# Fitting a minibinder to thymidylate synthase

The target is a protein from Pseudomonadota listed as thymidylate synthase, and the sequence used here may be just one domain of it. The binding site spans a set of short strands, the neighbouring helices and the loops that join them.

Target sequence: MGQVELRLSDCVRIARDVMARQVGEDVVMLDLARGDYFGLDSVGARVWQLMGEGKTLAEVCNVMMQEYEVSRETIEHDVTMLAEELAARGLIIPG

Starting design, a 93-residue minibinder: KKPFRWYAILFRLTKNDDGKYVITIEIITSDADEDDEDAKAKPVKMVEKELEFDPDDDKDEVKEKLKEISGFSGAPEIFDFALEELEKLEKEQ

In silico complex, binder last:
């Protein structure tokens, strides 16, 4: 089982063999190495975009709190969880 | 400000030994019921679903079913990508 633990101070980057395409406000990703297709709704797509800019997860949370009605506790948990899920599936890597 | 809630959906399209196509779907969400005081403590859910169809089936009907069961408006676009790539690989063999 590929478990990845991420901290708020971590940065992540998009895995080399992943292609992403905007579909309306959503993002669709193709994992070329595995042939898997992954969709993120508009909220997850925004998190994905910010991570791709090189922000730490803490910085991503700060931006999301400016844009969404969410507590710091909730956003920190949910952003970290999304990032760990993407990393476990090989779509992003720590670093 | 918008409410914060995200969905992540993994689709996989394969062709089984019977020549039928199988779509598997995993849905992961931070879905929290805003009226439920316990919602903040709930873990992200993972839901698995499958859709099987014949190559000759009406693709528009398959896409509508996929959108309905996944709850993701981008599902038809994912389907088109996956089917196009699968058919392309079959021709190259």
């Amino acid at each position: 089982m590929g478990q990845v633990e991420l901290r708020l101070s971590d940065c992540v980057r998009i895995a080399r063999d992943v292609m992403a395409r905007q579909v309306g406000e959503d993002v669709v990703m193709l994992d070329l190495a595995r042939g898997d297709y992954f969709g993120l709704d508009s909220v997850g797509a925004r998190v994905w975009q910010l991570m791709g800019e090189g922000k730490t997860l803490a910085e991503v949370c700060n931006v999301m709190m400016q844009e969404y009605e969410v507590s710091r506790e909730t956003i920190e948990h949910d952003v970290t969880m999304l990032a760990e899920e993407l990393a476990a599936r090989g779509l992003i890597i720590p670093g | 400000k918008k409410p914060f809630r995200w969905y992540a959906i993994l689709f996989r399209l394969t062709k089984n030994d019977d020549g039928k196509y199988v779509i598997t779907i995993e849905i992961i969400t931070s879905d929290a019921d805003e009226d439920d005081e316990d919602a903040k403590a709930k873990p992200v859910k993972m839901v698995e679903k499958e859709l099987e169809f014949d190559p000759d089936d009406d693709k528009d009907e398959v896409k509508e079913k996929l959108k309905e069961i996944s709850g993701f408006s981008g599902a038809p676009e994912i389907f088109d990508f996956a089917l196009e790539e699968l058919e392309k690989l079959e021709k190259e063999q």

The binder's first strand pairs with the target's backbone from Tyr37 to Asp41. Its N-terminal loop lies against the target's helices, while its second helix covers the strand surface around target Val28 and Tyr37.

All structures and binding outcomes here are computed, not measured, and may be mistaken. Each design edits the binder and is compared with the reference, the best design up to that point.

## The paired strand and the second helix

The first design combines Y7L and F11Y, and is likely neutral for binding relative to the reference. Both positions lie in the binder's first strand. Leu7 keeps the tyrosine's backbone hydrogen bonds and packing with target Asp41, while Tyr11 keeps the backbone bond to target Tyr37 and adds some packing there. Backbone pairing can survive a change of side chain, which may be why so little happens. The starting design remains the reference.

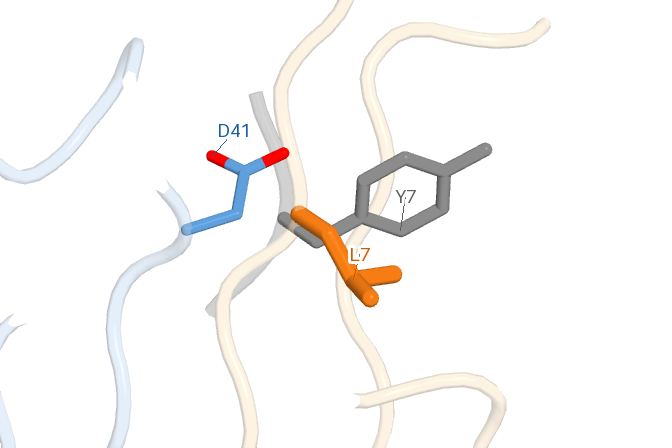
Y7L beside target Asp41, with the old side chain in gray, the new one in orange and the target's residues in blue. The close-ups each come from a single predicted structure, whose polar contacts are dashed; only those that persist from model to model count as bonds in the text.

I9V with E85R is likely an improvement. In the first strand, Val9 pairs with target Gly39 just as isoleucine did. On the second helix, binder Glu85 only grazed target Tyr37, whereas the longer arginine hydrogen-bonds to the backbone of target Leu32 and rests against Gly35. Arginine can donate hydrogen bonds where glutamate cannot, a plausible source of the gain, though neither edit is tested alone. Both carry forward into the new reference.

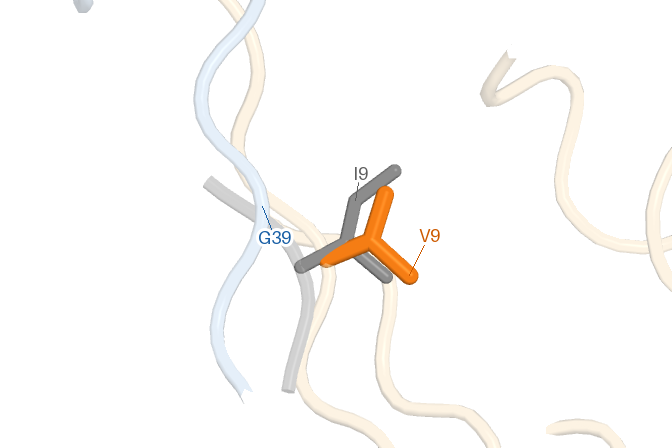
I9V next to target Gly39.

Here F81L, on the second helix, is predicted to keep binding steady. Binder Phe81 lies against target Arg21 and Leu30, and the smaller leucine retains only Leu30. An aromatic ring appears to be optional at this spot, but the edit offers no advantage and is left behind.

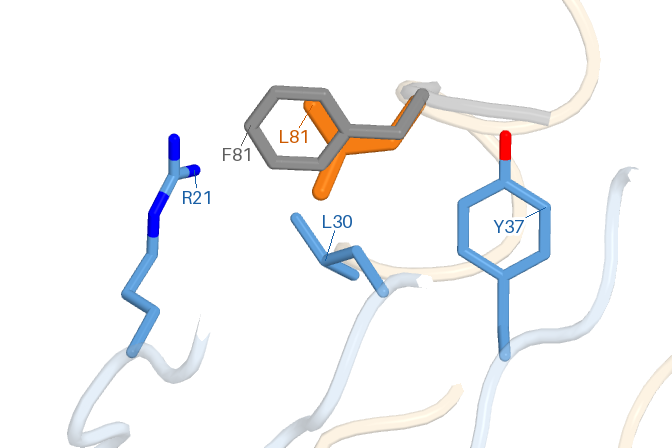
F81L with target Arg21, Leu30 and Tyr37.

## The N-terminal loop

Should K1L be adopted, the target is expected to be held equally tightly. Binder Lys1 hydrogen-bonds to the backbone of target Met65 and runs along Gln66 through Glu69. Leucine gives up that bond and Gln66 but still covers Glu67, Tyr68 and Glu69. Even beside these acidic residues, the positive side chain seems to matter little. The reference keeps its lysine.

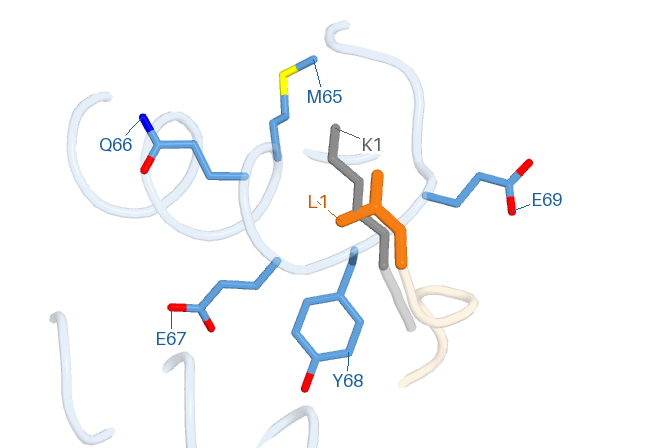
K1L alongside target Met65 through Glu69.

K1R is likely neutral for binding as well. Arginine keeps the bond to target Met65 and adds one to the backbone of Tyr68, but it leaves Gln66, and binder Lys2 loses its backbone bond to target Glu67. With lysine, leucine and arginine all faring alike, the tip of the chain looks tolerant, and Lys1 stays.

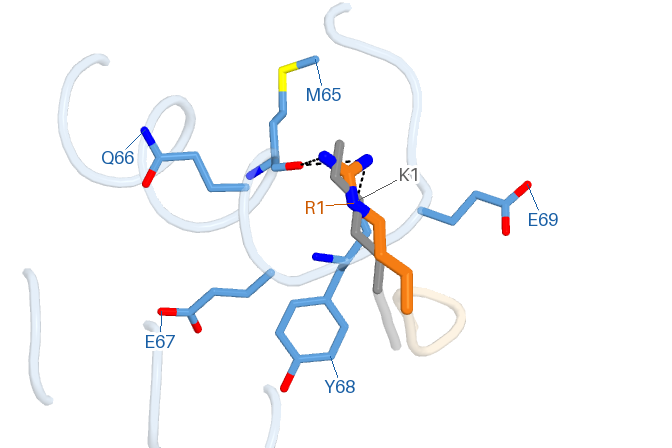
K1R alongside target Met65 through Glu69.

## The binder's strands and their flanks

F11R with I28V is likely a setback. Arg11 preserves the backbone bond to target Tyr37 but puts a charge where a hydrophobic ring was. In the second strand, binder Ile28 packed against target Glu85, and the shorter valine merely brushes Arg89. The N-terminal loop shifts too: binder Phe4 trades target Tyr68 for Val47, and binder Trp6 leaves target Val43. Lost packing could explain the drop, but the blame cannot be split between the edits. Both are discarded.

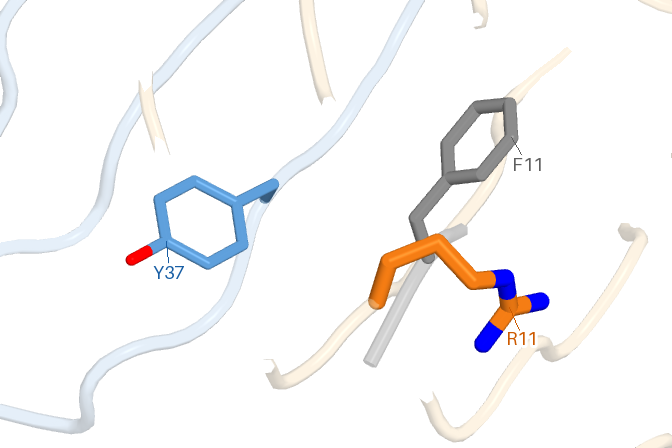
F11R beside target Tyr37.

Here E26R with F81W leaves predicted binding level. Binder Glu26, in the second strand, forms a salt bridge with target Arg89, and the edit replaces it with two positive charges close together. Meanwhile Trp81 spreads beyond the phenylalanine's Arg21 and Leu30 to reach target Met19, Val28, Met29 and Tyr37. Wider packing may be offsetting the repulsion, or neither may matter much. The reference is unchanged.

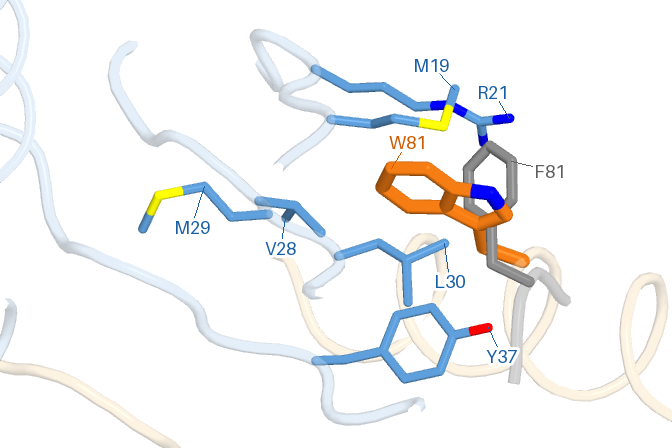
F81W among target Met19, Arg21, Val28, Met29, Leu30 and Tyr37.

If K2E is adopted in the N-terminal loop, the modelled hold on the target is just as tight. Glutamate loses the lysine's backbone bond to target Glu67 but keeps the one to Glu69 and still leans on Tyr68. These contacts need no particular charge, which may explain why reversing it is tolerated. Lys2 is retained.

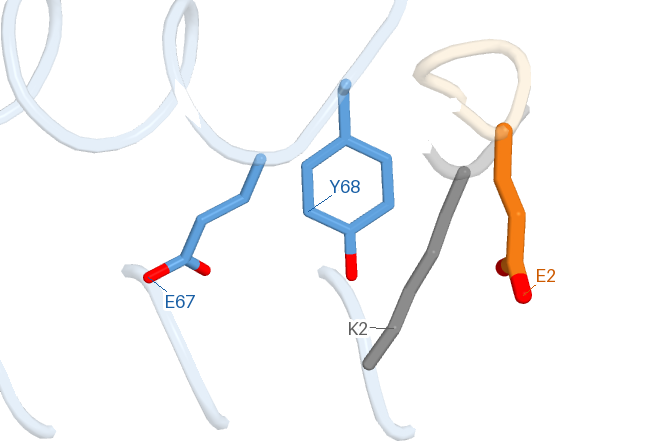
K2E near target Glu67 and Tyr68.

A8L is likely beneficial for binding the target. In the reference, binder Ala8 in the first strand hardly reaches target Gly39 and Leu40. Leucine extends into a hydrophobic patch formed by target Phe38, Leu40 and Leu86. Nearby, binder Phe4 picks up target Val47, and binder Trp6 exchanges target Val43 for Met81 and a bond to the backbone of Asp78.

This edit comes alone, so it earns the credit. The probable reason is that leucine buries greasy surface that alanine's methyl group leaves uncovered. The design becomes the reference.

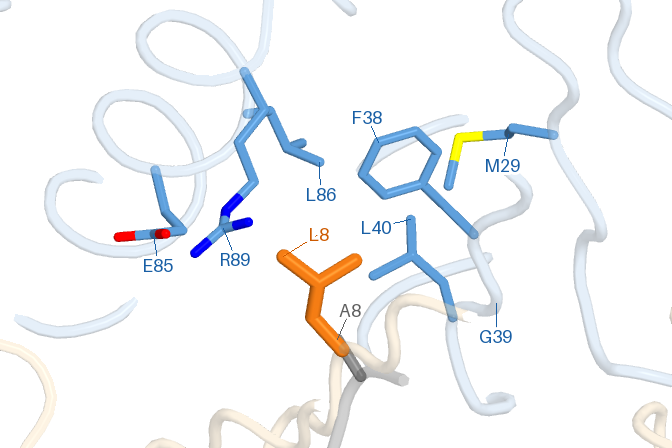
A8L with target Phe38, Leu40, Leu86 and their neighbours.

F11W with A41L is likely a step backward. Trp11 makes the same backbone bond and packing with target Tyr37 as the reference's phenylalanine. Binder Ala41, in a loop, was just within reach of target His77, and leucine finds no lasting contact. So small a change in contacts does not explain the loss, and neither edit is kept.

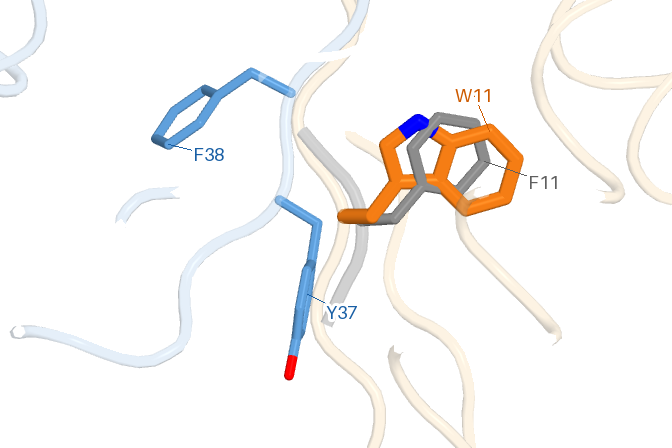
F11W beside target Tyr37 and Phe38.

## The loops around the strand pair

Here K2W with F72W lowers predicted binding. Trp2 loses both the lysine's packing on target Tyr68 and its backbone bond to Glu69. Binder Phe72, in a loop before the second helix, fits against target Asp26, Val28, Gly39 and Leu40. Tryptophan hydrogen-bonds to Asp26 and still meets Gly39, but lets go of the hydrophobic Val28 and Leu40. The bulky rings may fit poorly at either site or both, and the pair is dropped.

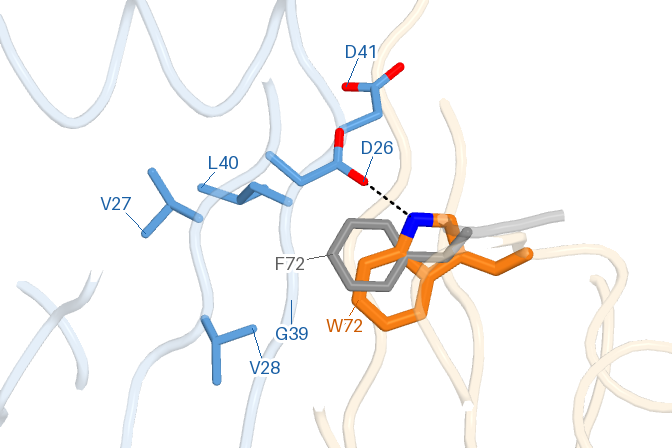
F72W near target Asp26 to Val28 and Gly39 to Asp41.

Should Y7I and S73H be adopted, the target is predicted to be held about as firmly. Ile7 reproduces the tyrosine's backbone bonds and packing with target Asp41. Binder Ser73, in a loop, hydrogen-bonds to target Asp26, which histidine only skims. That bond appears dispensable in this combination, and the reference stands.

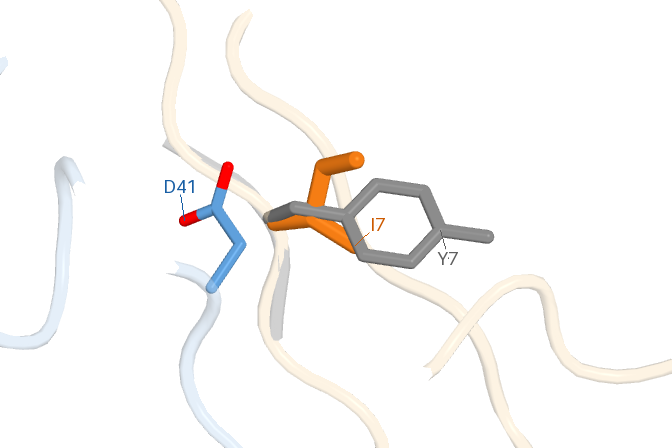
Y7I beside target Asp41.

K42H is likely neutral for binding. Binder Lys42 sits in a loop at the rim of the interface, scarcely touching target Met81, and histidine makes no consistent contact. There seems to be little to lose here, and the edit is not taken up.

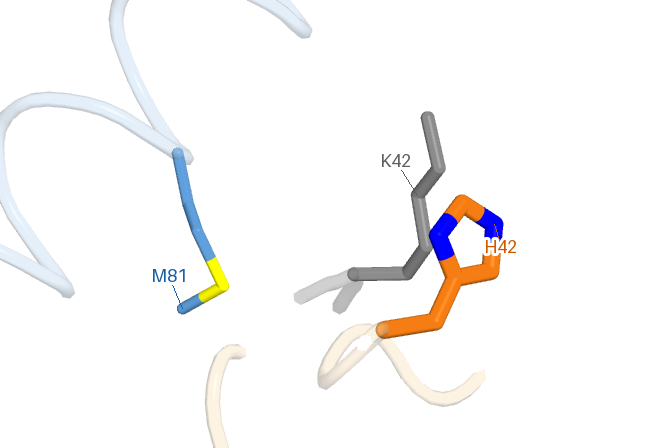
K42H near target Met81.

## The strand edge and its surroundings

L10I with E48R is likely a wash. In the first strand, binder Leu10 lies against target Asp36 and Phe38. Isoleucine keeps Phe38 and swaps Asp36 for Arg89, apparently an even trade. Binder position 48, in the third strand, stays clear of the target as either glutamate or arginine. Neither edit carries forward.

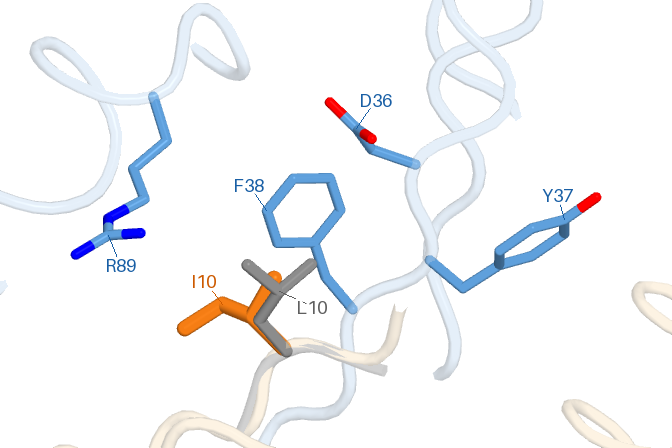
L10I with target Asp36, Tyr37, Phe38 and Arg89.

Here Y7L with F81M raises predicted binding. Leu7 again maintains the contacts with target Asp41. In the current reference, binder Phe81 packs only against target Tyr37. Methionine keeps that contact and adds Val28, and its backbone now hydrogen-bonds to Tyr37. Elsewhere, binder Trp6 regains target Val43 and binder Phe72 reaches target Asp41.

A flexible methionine may let the helix settle more snugly than a rigid ring does. Y7L was neutral earlier, which hints at F81M as the cause, but that was with another partner and another reference, so the credit stays with the pair. Both edits enter the reference.

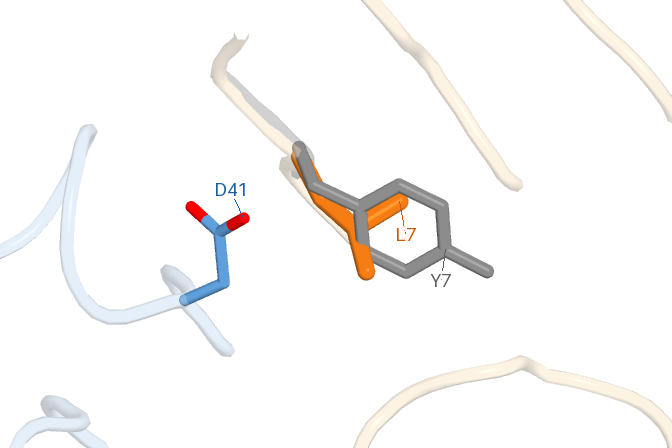
Y7L against target Asp41.

With L10T and S73P adopted, the expected grip on the target is no tighter or weaker. Thr10 keeps target Phe38 but loses Asp36, and binder Leu8 slips off Phe38. Pro73 lacks the serine's hydroxyl and gives up its bond to target Asp26. As with histidine, losing that bond carries no evident cost. The reference stays as it is.

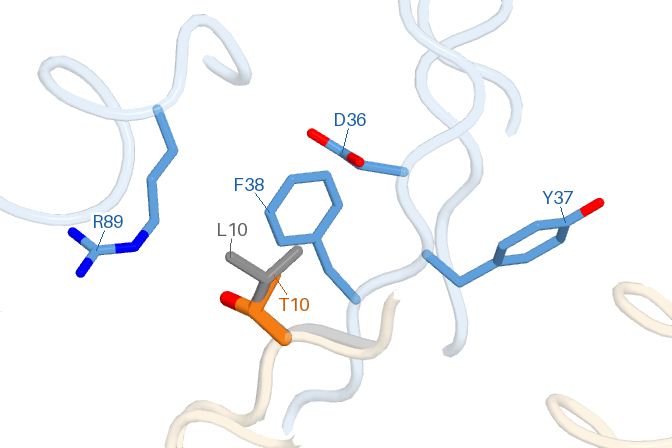
L10T near target Asp36, Tyr37, Phe38 and Arg89.

P43K with E84K is likely neutral relative to the reference. Neither binder Pro43, in a loop, nor binder Glu84, on the second helix, has a stable contact with the target. Lys43 only grazes target His77, and Lys84 stays out of contact. The added positive charge seems to find no partner, and both edits are set aside.

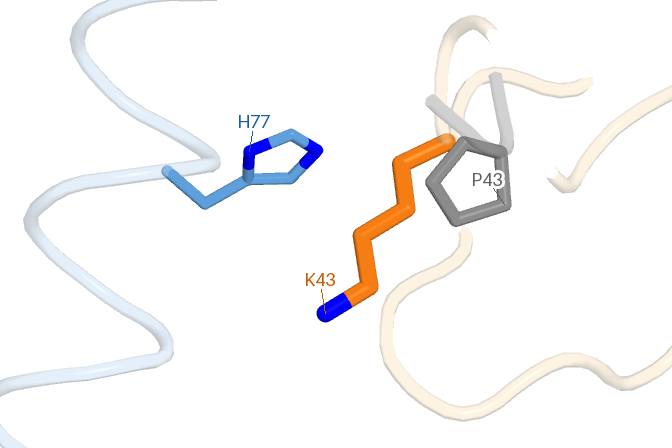
P43K near target His77.

L10T on its own is likely a wash. Threonine again keeps target Phe38 and loses Asp36, while binder Leu8 again parts from Phe38. The match with the earlier pair suggests that S73P was hiding neither a gain nor a loss, and that position 10 accepts a smaller, more polar side chain. Leu10 remains.

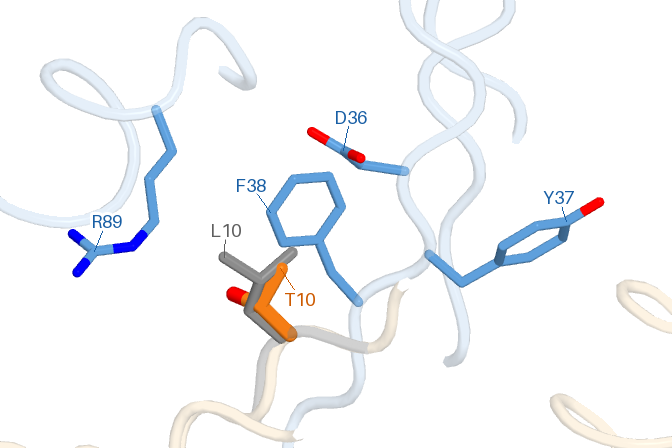
L10T with target Asp36, Tyr37, Phe38 and Arg89.

## The whole interface

The best design overall carries Y7L, A8L, I9V, F81M and E85R. It is predicted to bind far better than the starting design, and its interface is modelled with confidence.

Final design: KKPFRWLLVLFRLTKNDDGKYVITIEIITSDADEDDEDAKAKPVKMVEKELEFDPDDDKDEVKEKLKEISGFSGAPEIFDMALERLEKLEKEQ

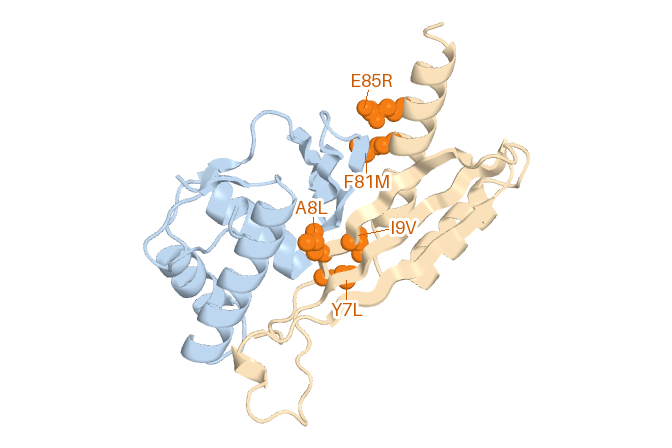
The final complex, with the target in pale blue, the binder in pale orange and the side chains that differ from the start as orange spheres.

The predictions favor a binder strand whose positions 7, 9 and 11 pair with the backbone of target Asp41, Gly39 and Tyr37. Position 7 accepts tyrosine, leucine or isoleucine, valine serves at 9, and phenylalanine or tyrosine suits 11. The clearest preference is for leucine over alanine at position 8, reaching target Phe38, Leu40 and Leu86.

Hydrophobic side chains flank that strand. Binder Phe4 and Trp6, never edited, sit against the target's helices. Binder Phe72 covers target Val28 and Leu40, while binder Ile78 and Met81 cover target Val28 and Tyr37. Arginine at binder position 85 is favored together with Val9, although its bond to target Leu32 does not persist in the final model. Salt bridges complete the interface, joining binder Arg12, Glu26, Lys40 and Glu77 to target Asp36, Arg89, Glu73 and Arg21, respectively.

The predictions argue against tryptophan at binder positions 2 and 72, and against arginine or tryptophan at 11. Those warnings come from paired edits, so the accompanying I28V and A41L are suspect too. Edits at binder positions 1, 10 and 73, or at outlying ones such as 42, 43, 48 and 84, make little predicted difference. Overall, the models favor intact backbone pairing, supported by hydrophobic side chains sized to fit the surface beside it.